Nanobody mutants against a WYL domain-containing protein

The surface that the nanobody covers on this WYL domain-containing protein from Planctomycetia is a stretch of β-strands bordered by helices and loops. Leucines and valines give it hydrophobic patches, while serines, arginines and acidic residues supply polarity and charge.

The target sequence: MRQLIQRAIRQSDDLVLVFDYQDSKGAVTRRVVSAVRFLAADRFLALCLSREEPRQFYLARCQNMRLDWANNFVMPVPMAG

The starting nanobody: QVQLQESGGGLVQAGGSLRLSCAASGRTFSINLMGWYRQAPGKEREFVATIARPGLTVEADSVKGRFTISRDNAKNTVYLQMNSLKPEDTAVYYCAAIRRNTSPSDSNMRDAYDYWGQGTQVTVSS

Co-folded model of the target and the binder:
Amino acid sequence: MRQLIQRAIRQSDDLVLVFDYQDSKGAVTRRVVSAVRFLAADRFLALCLSREEPRQFYLARCQNMRLDWANNFVMPVPMAG
Amino acid sequence: QVQLQESGGGLVQAGGSLRLSCAASGRTFSINLMGWYRQAPGKEREFVATIARPGLTVEADSVKGRFTISRDNAKNTVYLQMNSLKPEDTAVYYCAAIRRNTSPSDSNMRDAYDYWGQGTQVTVSS
């Protein structure tokens, strides 16, 4: 997981992260993010498509993480998050 | 080290327009994200807009449709085009940037942004 995040940060113009994320209330949602940086060993900052501002994600709450090409997501979905 | 320099602030009548610029200098190849924040007197600093790359921008709901963030890749400069200005937009506007860092950082980062400009005043008169 950490190596995927590192690569996504390094190549943020070309790559995005795709993962399932469990929020603090236990709800699991699919996320597509532009990875920005680590904030600590256990969390990173990223920009979700269709979000207002960058937010943090805990590594322990991420599941099924993969890299994908940013160009596969050429259009922000104008939907509520 | 990166330095951020804001410009383009000033006094404008309600309904008017301004264009803010933020020029980054120094080790600019290391910048991953740039954005704008604002702070009115007696209020907390609030998010205005951010740009990760040309196709990936976010504007706050309070300014969406009126403000547009853009970036000139050749000049390491971001712009905030502010249209239909209102008196409630009066604030000091700050540019902020995050460096590209692939190492897990030390714990307890309180502020995600590595660099902040000194700010530029925008005053919108009624």

Every structure and binding effect described here is a model's prediction, and none is an experimental result. Residues are numbered sequentially along each chain, without an antibody numbering scheme. Each mutant is made from, and compared with, the best design so far, called the template.

1. Problem: Leu56 in the binder's CDR2 rests against target Leu47 and Leu49, so what does L56D do? Solution: The mutation is predicted to be strongly deleterious. The mutant cannot be placed reliably on the target, so its new contacts are unknown. Aspartate is costly to remove from water, and two leucines probably offer its charge nothing in return. The starting design remains the template.

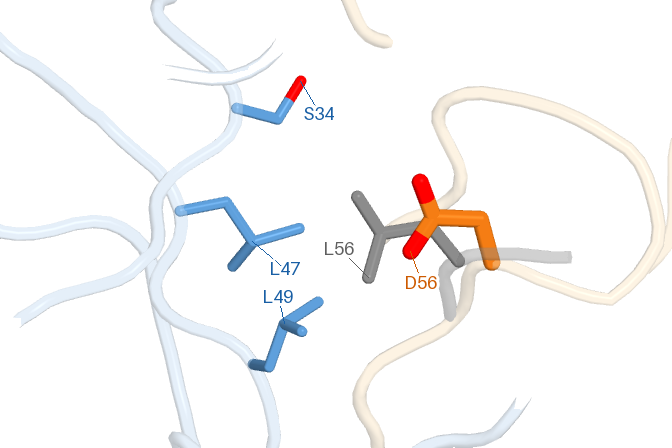
L56D laid onto the template's pose, with the old side chain gray, the new one orange, and target Ser34, Leu47 and Leu49 blue. Each close-up shows one of several predicted models, with close polar atoms joined by dashes; the description keeps to bonds found in a majority of the models.

2. Problem: How does T50W, also in CDR2, fare? Solution: By the model, this mutant is less likely to bind. The threonine sits against target Leu47 and Pro54, whereas the tryptophan mutant has no dependable pose. Although these neighbours are hydrophobic, the space beside them may be too small for an indole ring. The binder keeps Thr50.

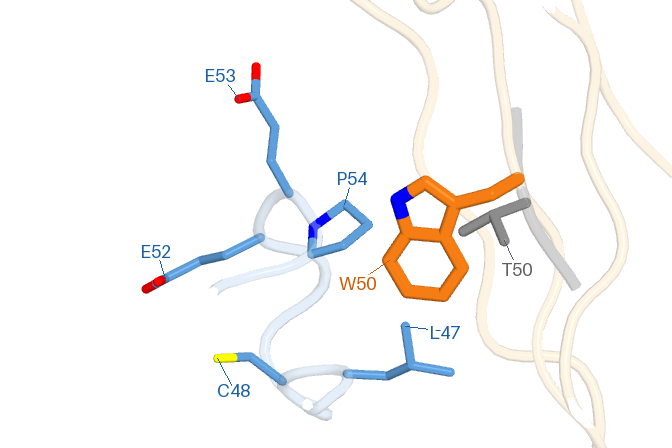
T50W beside target Leu47, Cys48, Glu52, Glu53 and Pro54.

3. Problem: What follows when CDR2 and CDR3 change together in P54H/S107V? Solution: The pair is predicted to be beneficial, and this mutant becomes the template. Neither original residue has a steady partner on the target. Now binder His54 lies against target Asp13, Ser34 and Ala70 and hydrogen bonds to that serine, while the backbone of binder Val107 bonds to target Arg43 and the backbone of target Leu39. Nearby, binder Arg53 trades a bond to the backbone of target Ser12 for a salt bridge with target Asp13. Both loops appear better seated, but neither mutation can take the credit alone.

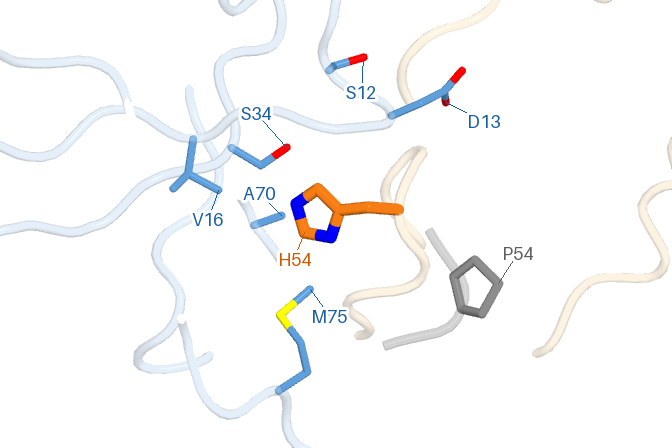
P54H, with the old binder laid onto the new pose, near target Asp13, Ser34 and Ala70.

4. Problem: What is the effect of A112Y in CDR3? Solution: It is predicted to be deleterious and is dropped. The alanine's backbone hydrogen bonds to target Arg37; tyrosine instead leans on target Leu39 and Leu45. Elsewhere, binder Ser105 loses its bond to target Arg37, binder Asp106 loses its salt bridge with target Arg43, and binder Arg99 comes near the like charge of target Arg37. The bulky ring may gain its contacts by disturbing the loop's polar network.

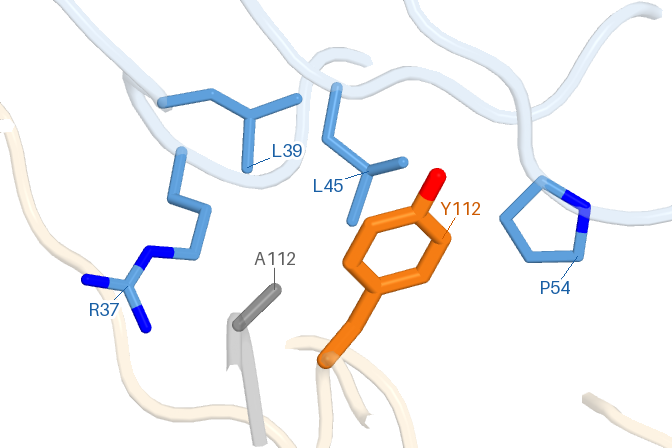
A112Y among target Arg37, Leu39, Leu45 and Pro54.

5. Problem: How does CDR3 respond to P104A? Solution: The change is predicted to be neutral. Proline touches target Ala41, while alanine only grazes target Ala40, and the bond from binder Ser105 to target Arg37 disappears. Neither the proline ring nor that one bond seems essential. The template retains Pro104.

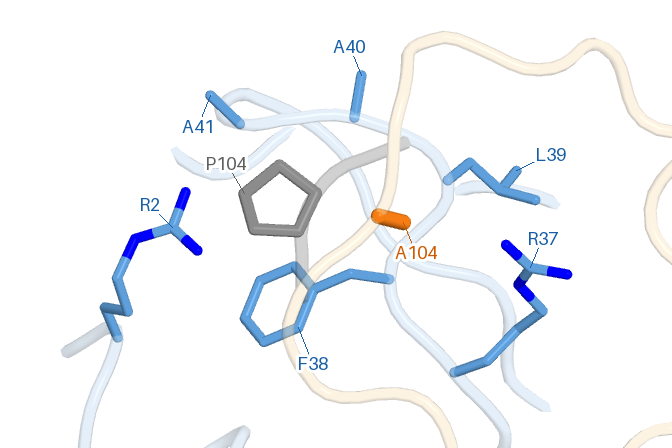
P104A alongside target Arg37, Phe38, Ala40 and Ala41.

6. Problem: What happens when R100A shortens an arginine in CDR3? Solution: The model finds this mutant more likely to bind, and it becomes the template. The arginine hydrogen bonds to target Ser12 and the backbones of target Ile9 and Arg10, and forms a salt bridge with target Asp13. Alanine merely brushes target Ile9 and Val36. However, binder Asn32 now bonds to the target backbone at Ile9 instead of Ala35, and binder Thr102 reaches target Phe38. Perhaps the arginine's bonds do not repay the cost of desolvating and ordering it, and its removal lets its neighbours settle.

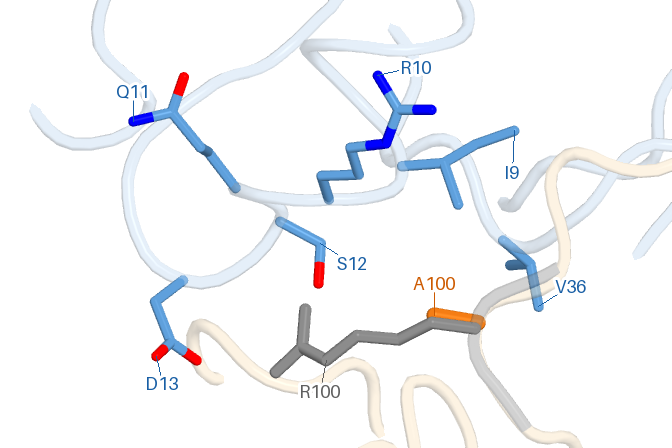
R100A facing target Ile9, Arg10, Ser12, Asp13 and Val36.

7. Problem: What comes of V58A in CDR2? Solution: The mutation is predicted to be beneficial and joins the template. Valine contacts target Leu47, Arg51 and Glu52, and alanine keeps only the latter two; binder Thr102 also leaves target Phe38. These losses do not explain the improvement, though relief of crowding is possible.

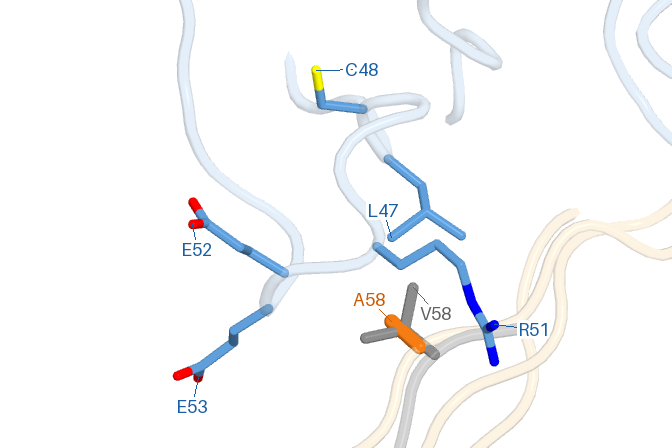
V58A next to target Leu47, Arg51 and Glu52.

8. Problem: Back at binder position 112, how does A112I compare with the template? Solution: By the model, it is about as likely to bind, so alanine stays. The backbone bond to target Arg37 gives way to contact with target Leu45, and binder Ser105 gains a backbone bond with target Ala40. Isoleucine and tyrosine both lose the alanine's bond, which suggests that tyrosine's penalty comes from its wider disturbance of the loop.

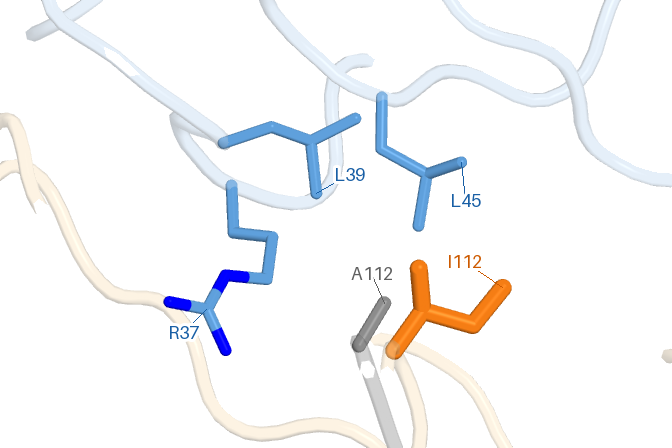
A112I with target Arg37, Leu39 and Leu45.

9. Problem: What does N108T do in CDR3? Solution: The predicted effect is neutral, and the template is unchanged. Asparagine has no lasting contact with the target, and threonine only skims target Leu39. Exchanging small polar residues probably matters little at so peripheral a position.

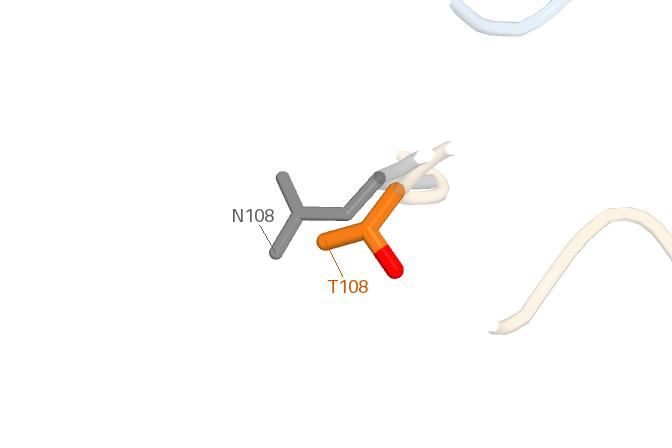
N108T, with no target residue close enough to be drawn.

10. Problem: How does N32Y/V107Y, with a tyrosine each in CDR1 and CDR3, fare? Solution: This mutant is far less likely to bind, by the model, and is set aside. Binder Asn32 hydrogen bonds to target Ser12 and the backbones of target Ile9 and Val36. Its replacement still touches target Ser12 and Val36 but bonds only to target Ser34. Binder Tyr107 preserves the valine's backbone bonds and adds contact with target Arg37. The bonds lost in CDR1 are a plausible cause, although a double mutant cannot establish that.

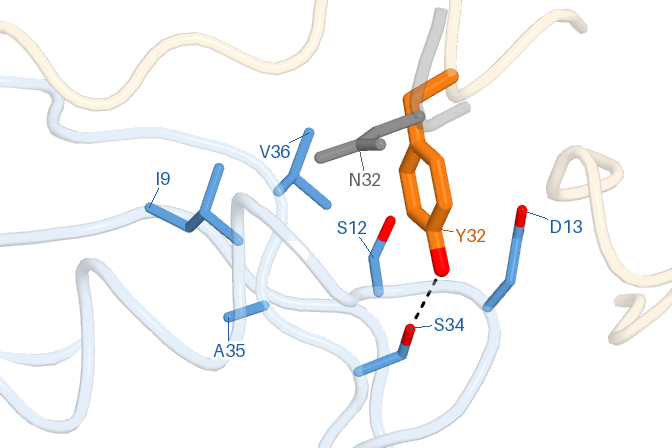
N32Y amid target Ile9, Ser12, Ser34 and Val36.

11. Problem: What follows from L33I, which exchanges isomers in CDR1? Solution: It is predicted to be strongly deleterious, so leucine stays. Leucine meets target Val36 and Pro54, whereas isoleucine meets target Val36 and Leu47. Next door, binder Asn32 loses its bonds to target Ile9 and Ser12 and gains one to the backbone of target Ala35. Branching closer to the main chain may shift CDR1 enough to misalign that asparagine.

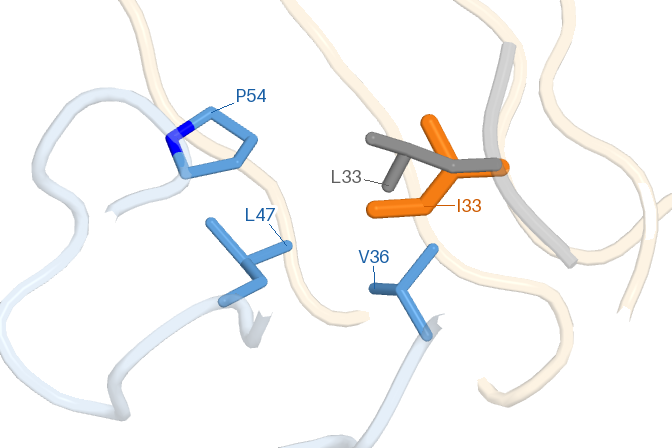
L33I against target Val36, Leu47 and Pro54.

12. Problem: What is the effect of R53Y in CDR2? Solution: Binding becomes less likely, by the model, and the template keeps arginine. Binder Arg53 lies along target Ser12 and Asp13 and forms a salt bridge with the aspartate. Tyrosine still touches target Asp13 but has no positive charge to pair with it, which probably accounts for the decline.

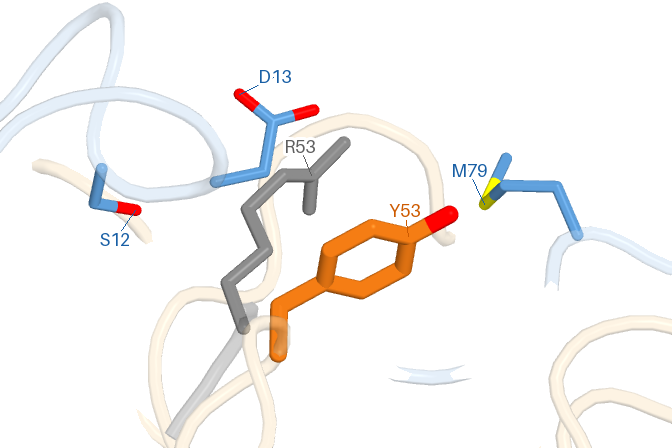
R53Y near target Ser12, Asp13 and Met79.

13. Problem: What happens when V107E brings an acid into CDR3? Solution: The mutation is predicted to be deleterious and is not kept. Glutamate retains the valine's backbone bonds to target Leu39 and Arg43 and adds a salt bridge with target Arg37, so the contacts alone do not explain the result. That arginine already has polar partners on the binder, and another bridge may not repay the cost of desolvating a carboxylate.

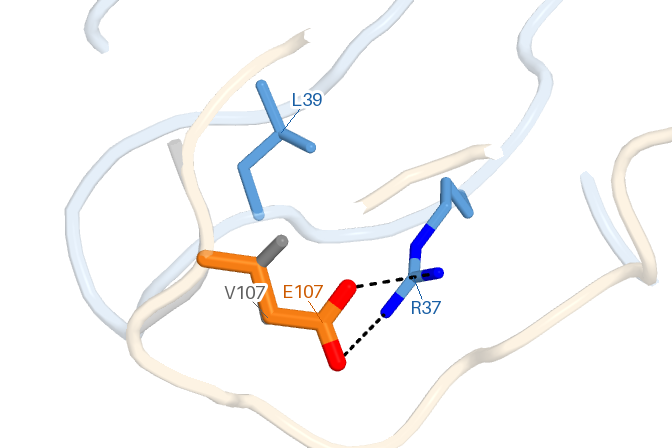
V107E beside target Arg37 and Leu39.

14. Problem: How does CDR1 respond to N32H alone? Solution: A strongly deleterious effect is predicted, and asparagine stays. Like tyrosine, histidine touches target Ser12 and Val36 and bonds to target Ser34, giving up the asparagine's bonds to target Ile9, Ser12 and Val36. Farther off, binder Thr57 loses a hydrogen bond and binder Glu59 a salt bridge, both with target Arg51. A ring at this position apparently cannot reproduce the geometry of the compact amide.

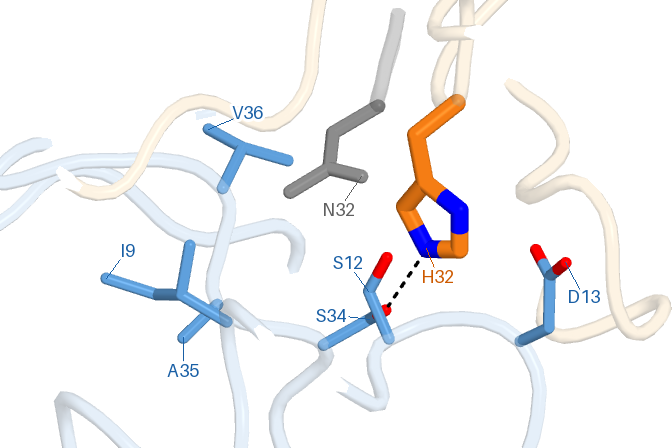
N32H among target Ile9, Ser12, Ser34 and Val36.

15. Problem: What comes of L56I in CDR2? Solution: The model makes this mutant less likely to bind, so it is dropped. In the template, binder Leu56 reaches target Leu47, Leu49 and Val74; isoleucine keeps the leucines but misses the valine. Together with the aspartate mutant, this suggests that the patch selects for shape as well as hydrophobicity.

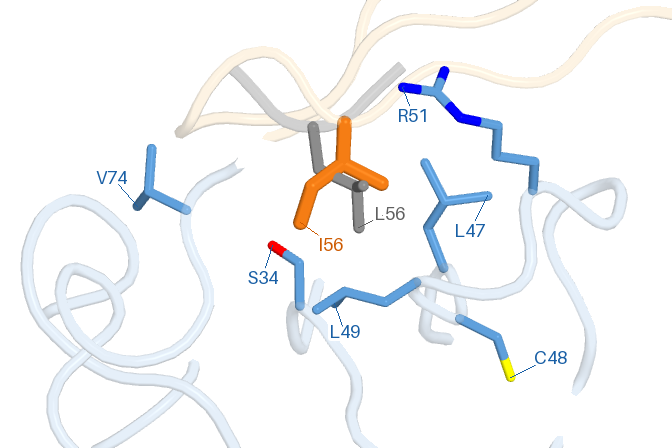
L56I with target Leu47, Leu49 and Val74.

16. Problem: What does T102F do where CDR3 meets a target helix? Solution: It is predicted to be deleterious, and threonine remains. Both side chains contact target Gln6 and Ile9, and phenylalanine also reaches target Arg10. The contacts give no clear reason for the decline, although the ring may be too large to sit comfortably there.

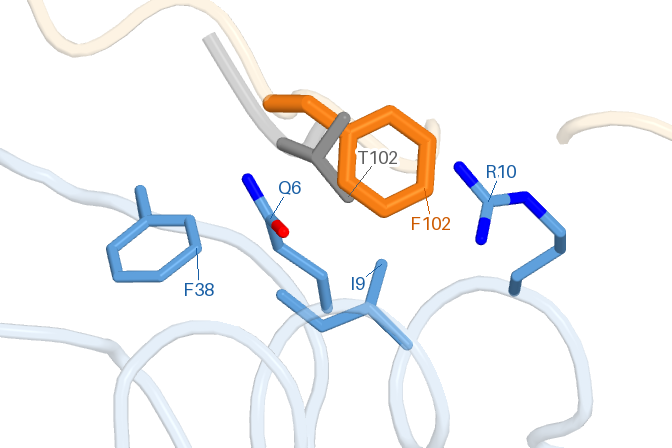
T102F alongside target Gln6, Ile9, Arg10 and Phe38.

17. Problem: How does R99M, which removes a charge from CDR3, fare? Solution: The mutation is predicted to be neutral, and the template stands. Arginine and methionine alike make only glancing contact with target Val36 and Arg37, so the charge here seems to count for little.

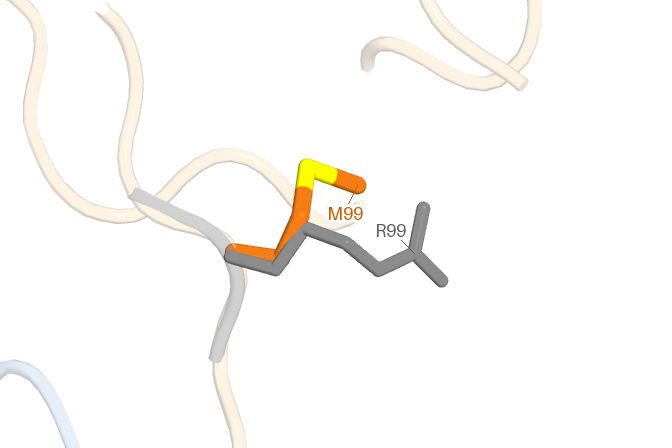
R99M, with no target residue near enough to appear.

The best design overall is mutant 7, which carries P54H/V58A/R100A/S107V relative to the start. By the model it is far more likely to bind than the starting nanobody, and its interface is predicted with moderate confidence.

Its sequence: QVQLQESGGGLVQAGGSLRLSCAASGRTFSINLMGWYRQAPGKEREFVATIARHGLTAEADSVKGRFTISRDNAKNTVYLQMNSLKPEDTAVYYCAAIRANTSPSDVNMRDAYDYWGQGTQVTVSS

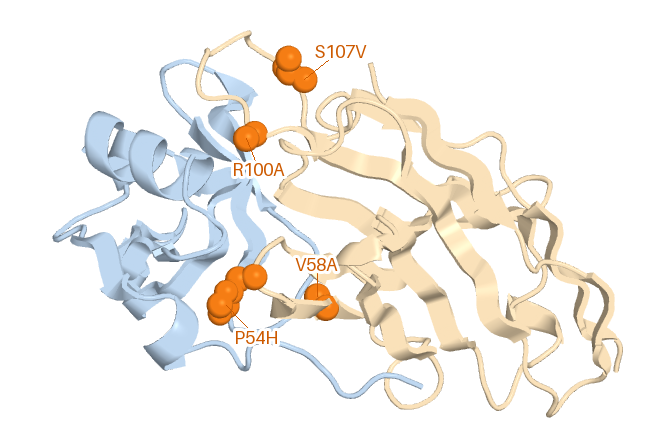
The whole final complex, with the target pale blue, the binder pale orange, and the side chains of P54H/V58A/R100A/S107V as orange spheres.

What, then, does this target want from a binder? In CDR1, the predictions favor Asn32, whose small amide bonds to target Ser12 and the nearby target backbone, and Leu33 against target Val36 and Pro54. In CDR2, they favor Leu56 on the hydrophobic patch of target Leu47, Leu49 and Val74, a positive Arg53 opposite target Asp13, and compact side chains at binder positions 50 and 58. Binder His54 and Val107 are favored as a pair.

In CDR3, the predictions favor small residues, Ala100 and Thr102, beside the target helix. The rest of that loop makes backbone bonds with target Phe38 and Leu39, while binder Asp106 and Asp114 pair with target Arg43 and Arg37, although no mutant tests those aspartates. Binder positions 99, 104 and 108 tolerate the mutations tried, and position 112 accepts isoleucine.

The predictions argue against aromatic rings at binder positions 32, 50, 53, 102 and 112, acids at 56 and 107, and even isoleucine in place of leucine at 33 and 56. On this surface, they tend to reward a side chain that fits and leaves its neighbours' bonds intact over one that simply adds contacts.